Q: The target is the thiol-disulfide oxidoreductase DCC from Gammaproteobacteria: MGNNNKKTIKVYYNSACPVCNAGIKNQKSKMANCEIDWKDVHTQLGIHNEVSPDLEFVRKRLHAVNEKGEIKVGIEAFEVIWRHSPNEHWKAKLISLPIIKQISIFLYNTFAWFLYKWNLRKHHW

The starting nanobody, numbered sequentially, is: DVQLQASGGGSVQAGGSLRLSCVASQNIADFNAVGWYRQVPGSQRERVALIAQEYIDYAGSVEGRFTISRDNAKNSIYLQMNNLKPEDSAVYYCRAFRGVQYWGQGTQVTVSS

Co-folded model of the target and the binder:
């Protein structure tokens, strides 16, 4: 470890989505370390520019920057988080399998689409 | 630095099709996101379509009618626009992202009734 004071990964989420915010709060409770720099695109204006050209897309899909500095989106962002969660490494391994990954992408895209439409209907941002 | 050259705009009747192309001066496989934006005079640029890794996202107004794609071998990003409507008339810009934003020059699309 070349830098003990540096967070290993970054996660970009939208706290204006109540479902997403609740999911992030639950995930934080599972991870009692300082490895993740949680970045809220709702409260930190312009922070999305670190990972995407489009704020609305960051609101639609979870973004993360892994330990190598690579930007990961959607299911791959969850994989990054789960690799750094003590009791969730099995989830990271599972969604890395080719067939399971494709199924997970489909399910995630479907869920995220409905959730995004719901948030817009409710005017959460 | 990265240069983006957009082409393929023109005039077409409603219901018609156009295909926009954008050629990058560097390898587009290294970009985290590539996409198309459009601007109507007096308005801000709006996202039309975006590819980020294996995710593709469309504006609701064009979903089902437009298809974004890329060809890494040709360093090109395409927008196939079908069933065009007069409200699709705008200047279309390609955009790329790799920690920094890059914009192409616009190409005019005009759809007549």
């Amino acid at each position: 470890m070349g830098n003990n004071n540096k967070k290993t990964i970054k996660v970009y989420y939208n706290s204006a989505c109540p479902v997403c915010n609740a999911g992030i709060k639950n995930q934080k409770s599972k991870m009692a370390n300082c490895e993740i720099d949680w970045k809220d695109v709702h409260t930190q204006l312009g922070i999305h520019n670190e990972v995407s050209p489009d704020l609305e897309f960051v609101r639609k899909r979870l973004h993360a920057v892994n330990e190598k500095g690579e930007i990961k989106v959607g299911i791959e962002a969850f994989e990054v988080i789960w690799r750094h969660s003590p009791n969730e490494h099995w989830k990271a391994k599972l969604i890395s399998l080719p067939i399971i990954k494709q199924i997970s992408i489909f399910l995630y895209n479907t869920f995220a689409w409905f959730l995004y439409k719901w948030n817009l209907r409710k005017h959460h941002w | 630095d990265v240069q983006l050259q957009a082409s393929g705009g023109g005039s077409v009747q409603a219901g018609g099709s156009l295909r926009l192309s954008c050629v990058a001066s560097q390898n587009i496989a290294d970009f985290n996101a590539v996409g198309w934006y459009r601007q109507v005079p007096g308005s801000q640029r709006e996202r039309v379509a975006l590819i980020a890794q294996e995710y593709i996202d469309y504006a609701g107004s064009v979903e089902g009618r437009f298809t974004i794609s890329r060809d890494n071998a040709k360093n090109s990003i395409y927008l196939q626009m079908n069933n065009l409507k007069p409200e699709d008339s705008a200047v279309y810009y390609c955009r790329a992202f790799r920690g920094v934003q890059y914009w192409g020059q616009g190409t005019q699309v005009t759809v007549s009734s």

A: All structures and binding effects here are inferred by computation, not observed.

Q: With methionine in place of the binder's Gln53, asparagine in place of Tyr55 and valine in place of Phe97, is binding tightened or loosened?

A: Greatly loosened, by prediction, with no reliable pose. In the baseline, our best design so far, Gln53 hydrogen-bonds to the target backbone at Ile71 and Val73, and Tyr55 at Ile75. Losing those bonds or two aromatic rings could be responsible.

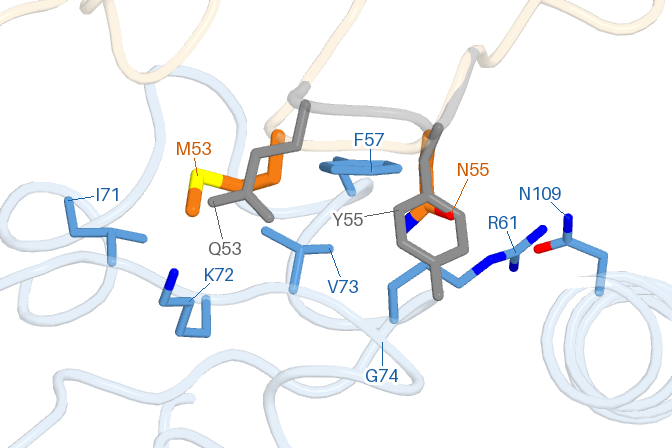
Asparagine at 55 and methionine at 53 (orange, old side chains gray), overlaid on the baseline pose with target Phe57, Ile71 and Val73 (blue). The close-ups each come from a single predicted structure, whose polar contacts are dashed; the text follows the consensus of the predictions, so the two can differ.

Q: Should threonine in place of Ala33, arginine in place of Tyr55 and tyrosine in place of Asp57 go into affinity maturation?

A: No; predicted binding collapses. The variant gives up Tyr55's broad aromatic packing and Asp57's salt bridge to target Lys60, and either may matter.

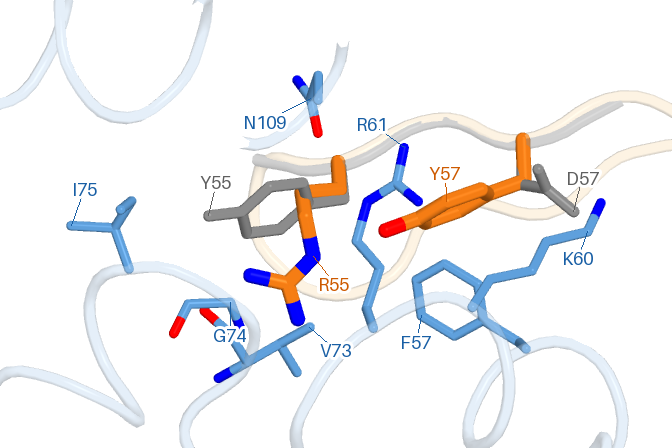
Arginine at 55 and tyrosine at 57, overlaid near target Phe57, Lys60 and Arg61.

Q: Do serine in place of Asn32, lysine in place of Glu54 and aspartate in place of Arg98 make association less stable?

A: Yes, far less stable in the model. Reversing Glu54's charge near target Glu76 looks attractive, but no dependable complex emerges to show which edit hurts.

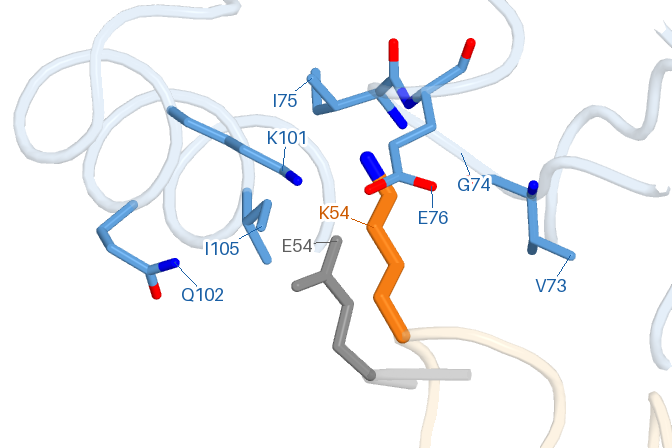
Lysine at 54, overlaid near target Glu76, Lys101 and Ile105.

Q: Would I regret ordering leucine in place of Glu54?

A: Probably; predicted binding gets much worse. Removing the like charge beside target Glu76 is not enough, and this spot may prefer a polar side chain.

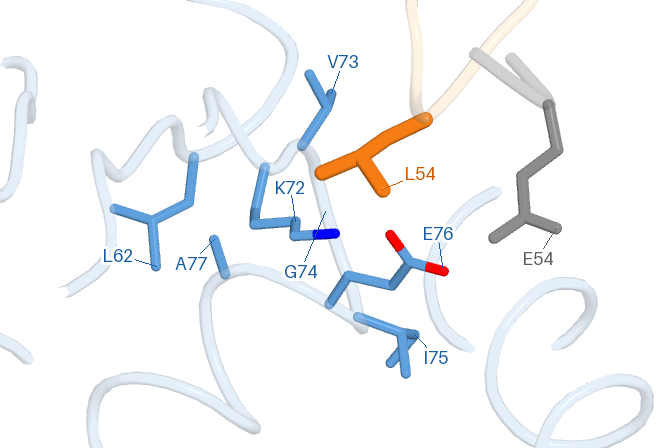
Leucine at 54, overlaid near target Val73 and Glu76.

Q: Would tryptophan in place of Glu54 and leucine in place of Tyr55 tighten or loosen the grip?

A: Loosen it sharply, the model says. Position 54 again turns hydrophobic, and leucine probably cannot match tyrosine's reach across target Phe57, Arg61, Val73 and Asn109.

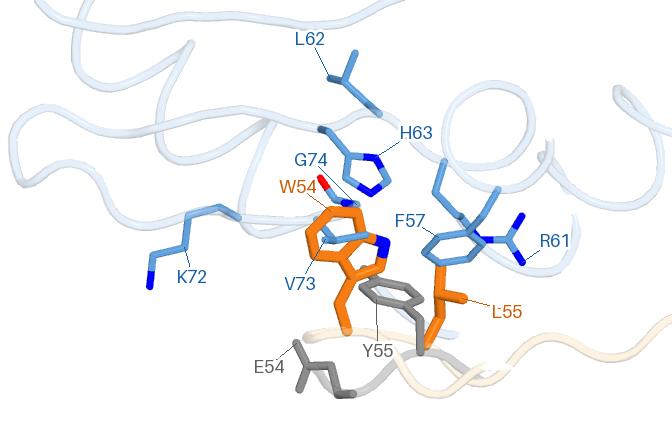
Leucine at 55 and tryptophan at 54, overlaid near target Phe57, Arg61 and Val73.

Q: With proline in place of Leu50 and aspartate in place of Ala52, is binding tightened or loosened?

A: Much loosened, as computed. Both original residues rest against target Phe57. Proline may distort the binder's strand, and a carboxylate is a poor partner for an aromatic face.

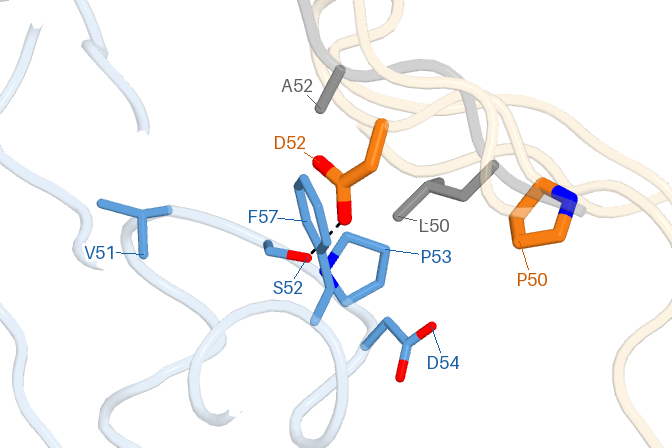
Aspartate at 52 and proline at 50, with target Asp54 and Phe57.

Q: Should leucine in place of Glu54 go into maturation alongside tryptophan in place of Phe97?

A: No; the pair is expected to undermine binding, and its placement is uncertain. Leucine is harmful alone, so tryptophan need not be at fault.

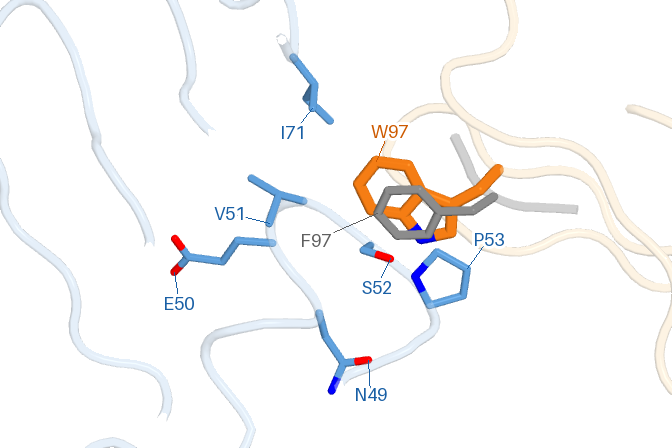
Tryptophan at 97, with target Val51, Ser52 and Pro53.

Q: Does lysine in place of Arg95 make association less stable?

A: No, modelled stability is about the same. Lysine still touches target Pro53 but drops arginine's hydrogen bond to its backbone, suggesting that bond adds little. The starting design remains the baseline.

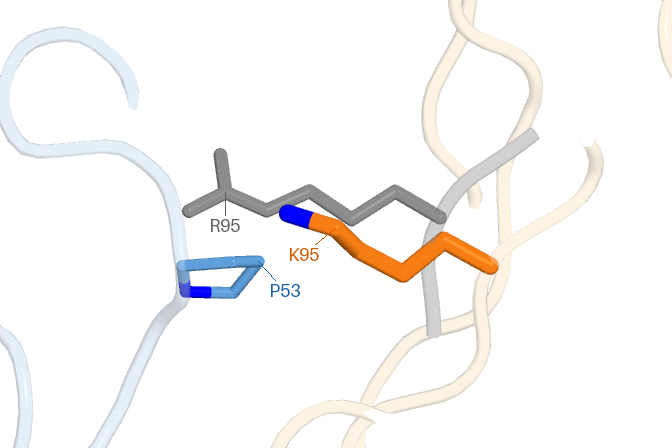
Lysine at 95, with target Pro53.

Q: Would I regret ordering serine in place of Asn32 and glutamate in place of Ala33?

A: No, predicted binding improves, and this becomes the baseline. Serine keeps the contact with target Ile71, while glutamate trades alanine's packing against target Pro53 for a hydrogen bond to Ser52. That bond may help, though the edits come together.

Elsewhere, binder Leu50 gains contact with target Asp54, binder Arg95 loses its backbone bond, and binder Phe97 leaves target Asn49.

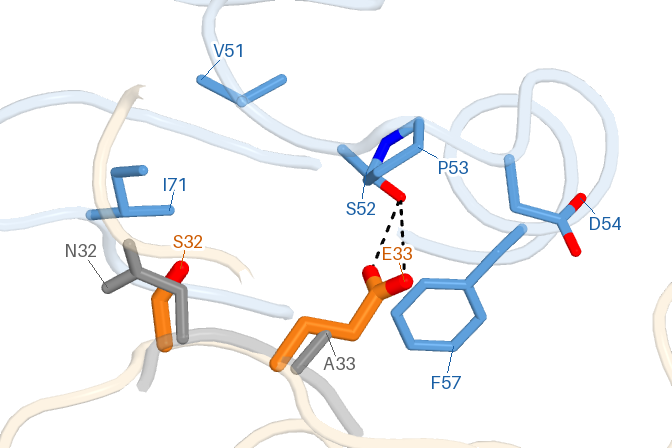
Glutamate at 33 and serine at 32, with target Ser52, Pro53 and Ile71.

Q: Would isoleucine in place of Leu50 and arginine in place of Tyr55 tighten or loosen the grip?

A: Loosen it greatly, by prediction, leaving no clear binding mode. The baseline's Tyr55 reaches target Ile105 and Tyr108 as well as Arg61. A positive charge may suit that site badly, although isoleucine's branching could also contribute.

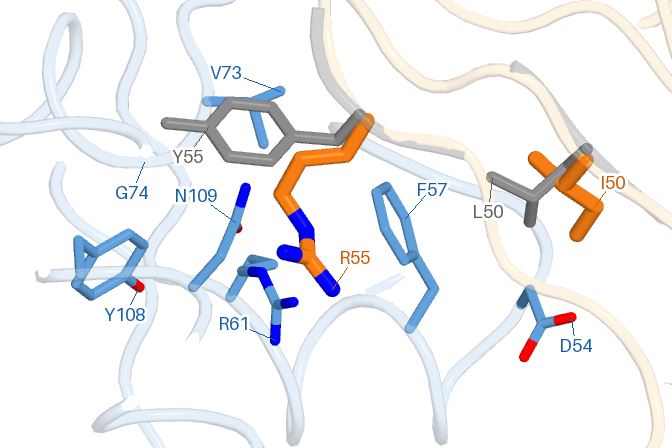
Arginine at 55 and isoleucine at 50, overlaid near target Phe57, Arg61 and Tyr108.

Q: With phenylalanine in place of Ala52 and asparagine in place of Asp57, is binding tightened or loosened?

A: Severely loosened in the model. The large ring may crowd target Phe57, and neutral asparagine cannot keep the salt bridge to target Lys60.

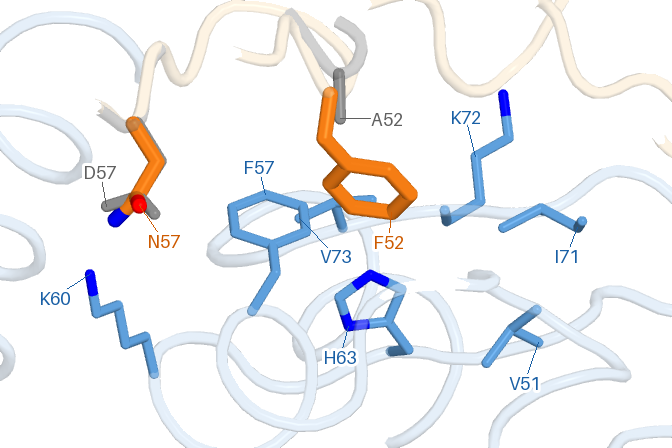
Asparagine at 57 and phenylalanine at 52, overlaid near target Phe57 and Lys60.

Q: Should tryptophan in place of Phe97 go into maturation by itself?

A: No; it is predicted to weaken binding. It keeps the packing along target Val51, Ser52 and Pro53, and adds contact with Asn49 and a hydrogen bond to Val51's backbone. These contacts don't explain the loss.

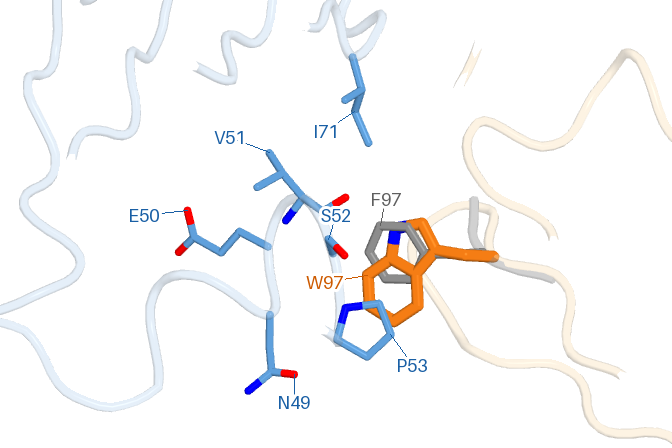
Tryptophan at 97, with target Asn49, Val51 and Pro53.

Q: On this baseline, does lysine in place of Arg95 make association less stable?

A: No, computed association becomes more stable, and Lys95 joins the baseline. Both side chains simply lie against target Pro53, so the contacts leave the gain unexplained. Here, though, arginine has no backbone bond left to lose.

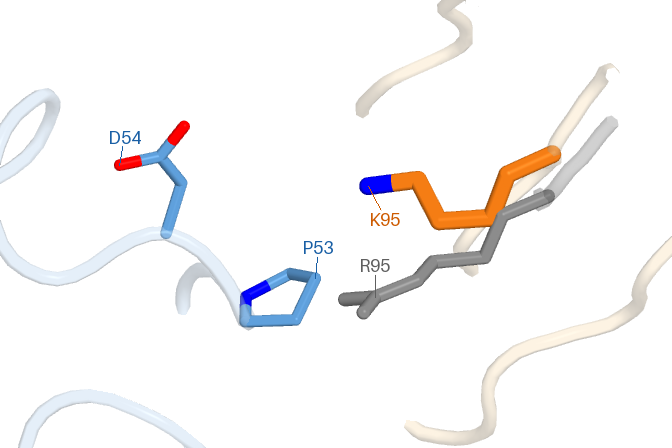
Lysine at 95, with target Pro53 and Asp54.

Q: Would I regret ordering tyrosine in place of Ser32, tyrosine in place of Lys95 and arginine in place of Phe97?

A: Probably; expected binding gets far worse, with no settled pose. Added bulk near target Ile71 and Pro53 could interfere, as could exchanging the ring at binder position 97 for a charge.

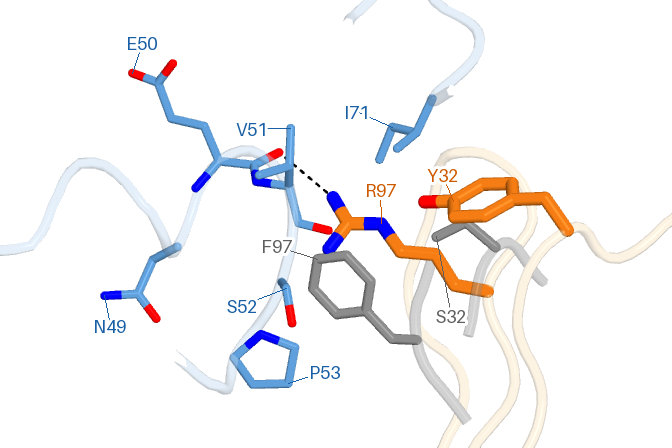
Arginine at 97 and tyrosine at 32, with target Val51, Pro53 and Ile71.

Q: Would asparagine in place of Ser32, glutamine in place of Glu33 and tryptophan in place of Phe97 tighten or loosen the grip?

A: Tighten it, by prediction, and all three enter the baseline. Gln33 keeps the hydrogen bond to target Ser52 and adds packing against Pro53. Binder Trp97 covers target Val51 through Pro53 and reaches Ile71, which the restored binder Asn32 only grazes. Framework Glu63 gains a hydrogen bond to target Trp113, while binder Lys95 leaves target Pro53.

Since tryptophan alone hurts an earlier baseline, its value may depend on its neighbours, but no single edit can take the credit.

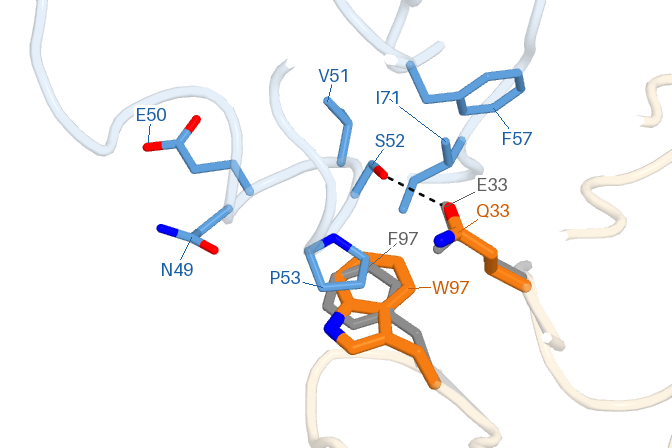
Tryptophan at 97 and glutamine at 33, with target Ser52, Pro53 and Ile71.

Q: With glutamine in place of Glu54, is binding tightened or loosened?

A: Seemingly neither, in the model, so the baseline keeps Glu54. Glutamine retains glutamate's contact with target Ile105 and adds a hydrogen bond to Glu76. Alongside the leucine result, this suggests polarity matters more here than negative charge.

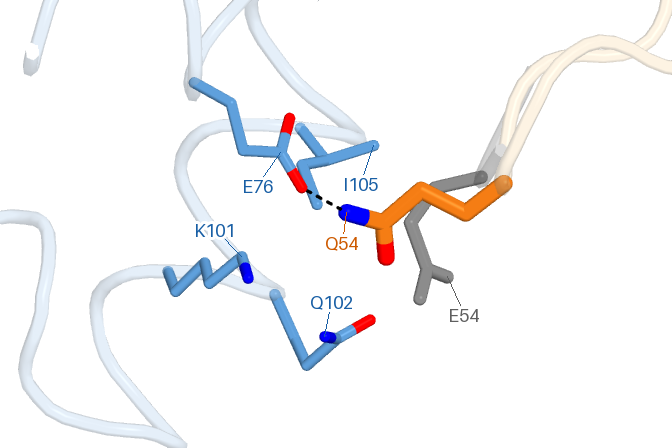
Glutamine at 54, with target Glu76 and Ile105.

Q: Which design is best overall?

A: The one with glutamine in place of Ala33, lysine in place of Arg95 and tryptophan in place of Phe97. Its interface is confidently modelled, and it is predicted to bind far better than the start: DVQLQASGGGSVQAGGSLRLSCVASQNIADFNQVGWYRQVPGSQRERVALIAQEYIDYAGSVEGRFTISRDNAKNSIYLQMNNLKPEDSAVYYCKAWRGVQYWGQGTQVTVSS

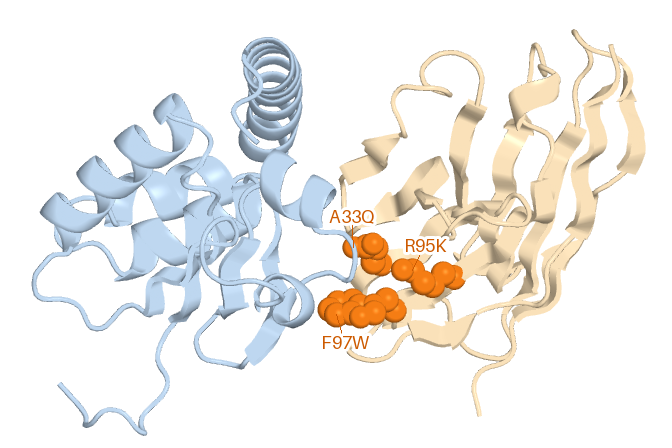
The final complex, target pale blue and binder pale orange, with side chains that differ from the start as orange spheres.

Q: What does this target want from a binder?

A: The predictions favor keeping CDR2 intact. Binder Tyr55 supplies a broadly packed ring and, with Gln53, hydrogen bonds to the target backbone. Hydrophobic Leu50 and small Ala52 meet target Phe57. Binder Asp57 and Arg47 form salt bridges with target Lys60 and Asp54, respectively. This evidence comes from contacts and combined edits, so individual contributions remain uncertain.

The predicted gains lie around target Ser52, Pro53 and Ile71. There they favor a hydrogen-bonding side chain at binder position 33, lysine at 95 once that bond is present, and an aromatic ring at 97, with tryptophan favored only alongside Asn32, Gln33 and Lys95. The predictions argue against hydrophobic residues at 54, bulk or charge at 52, replacing Tyr55 or Asp57, and assuming that extra contacts always improve predicted binding.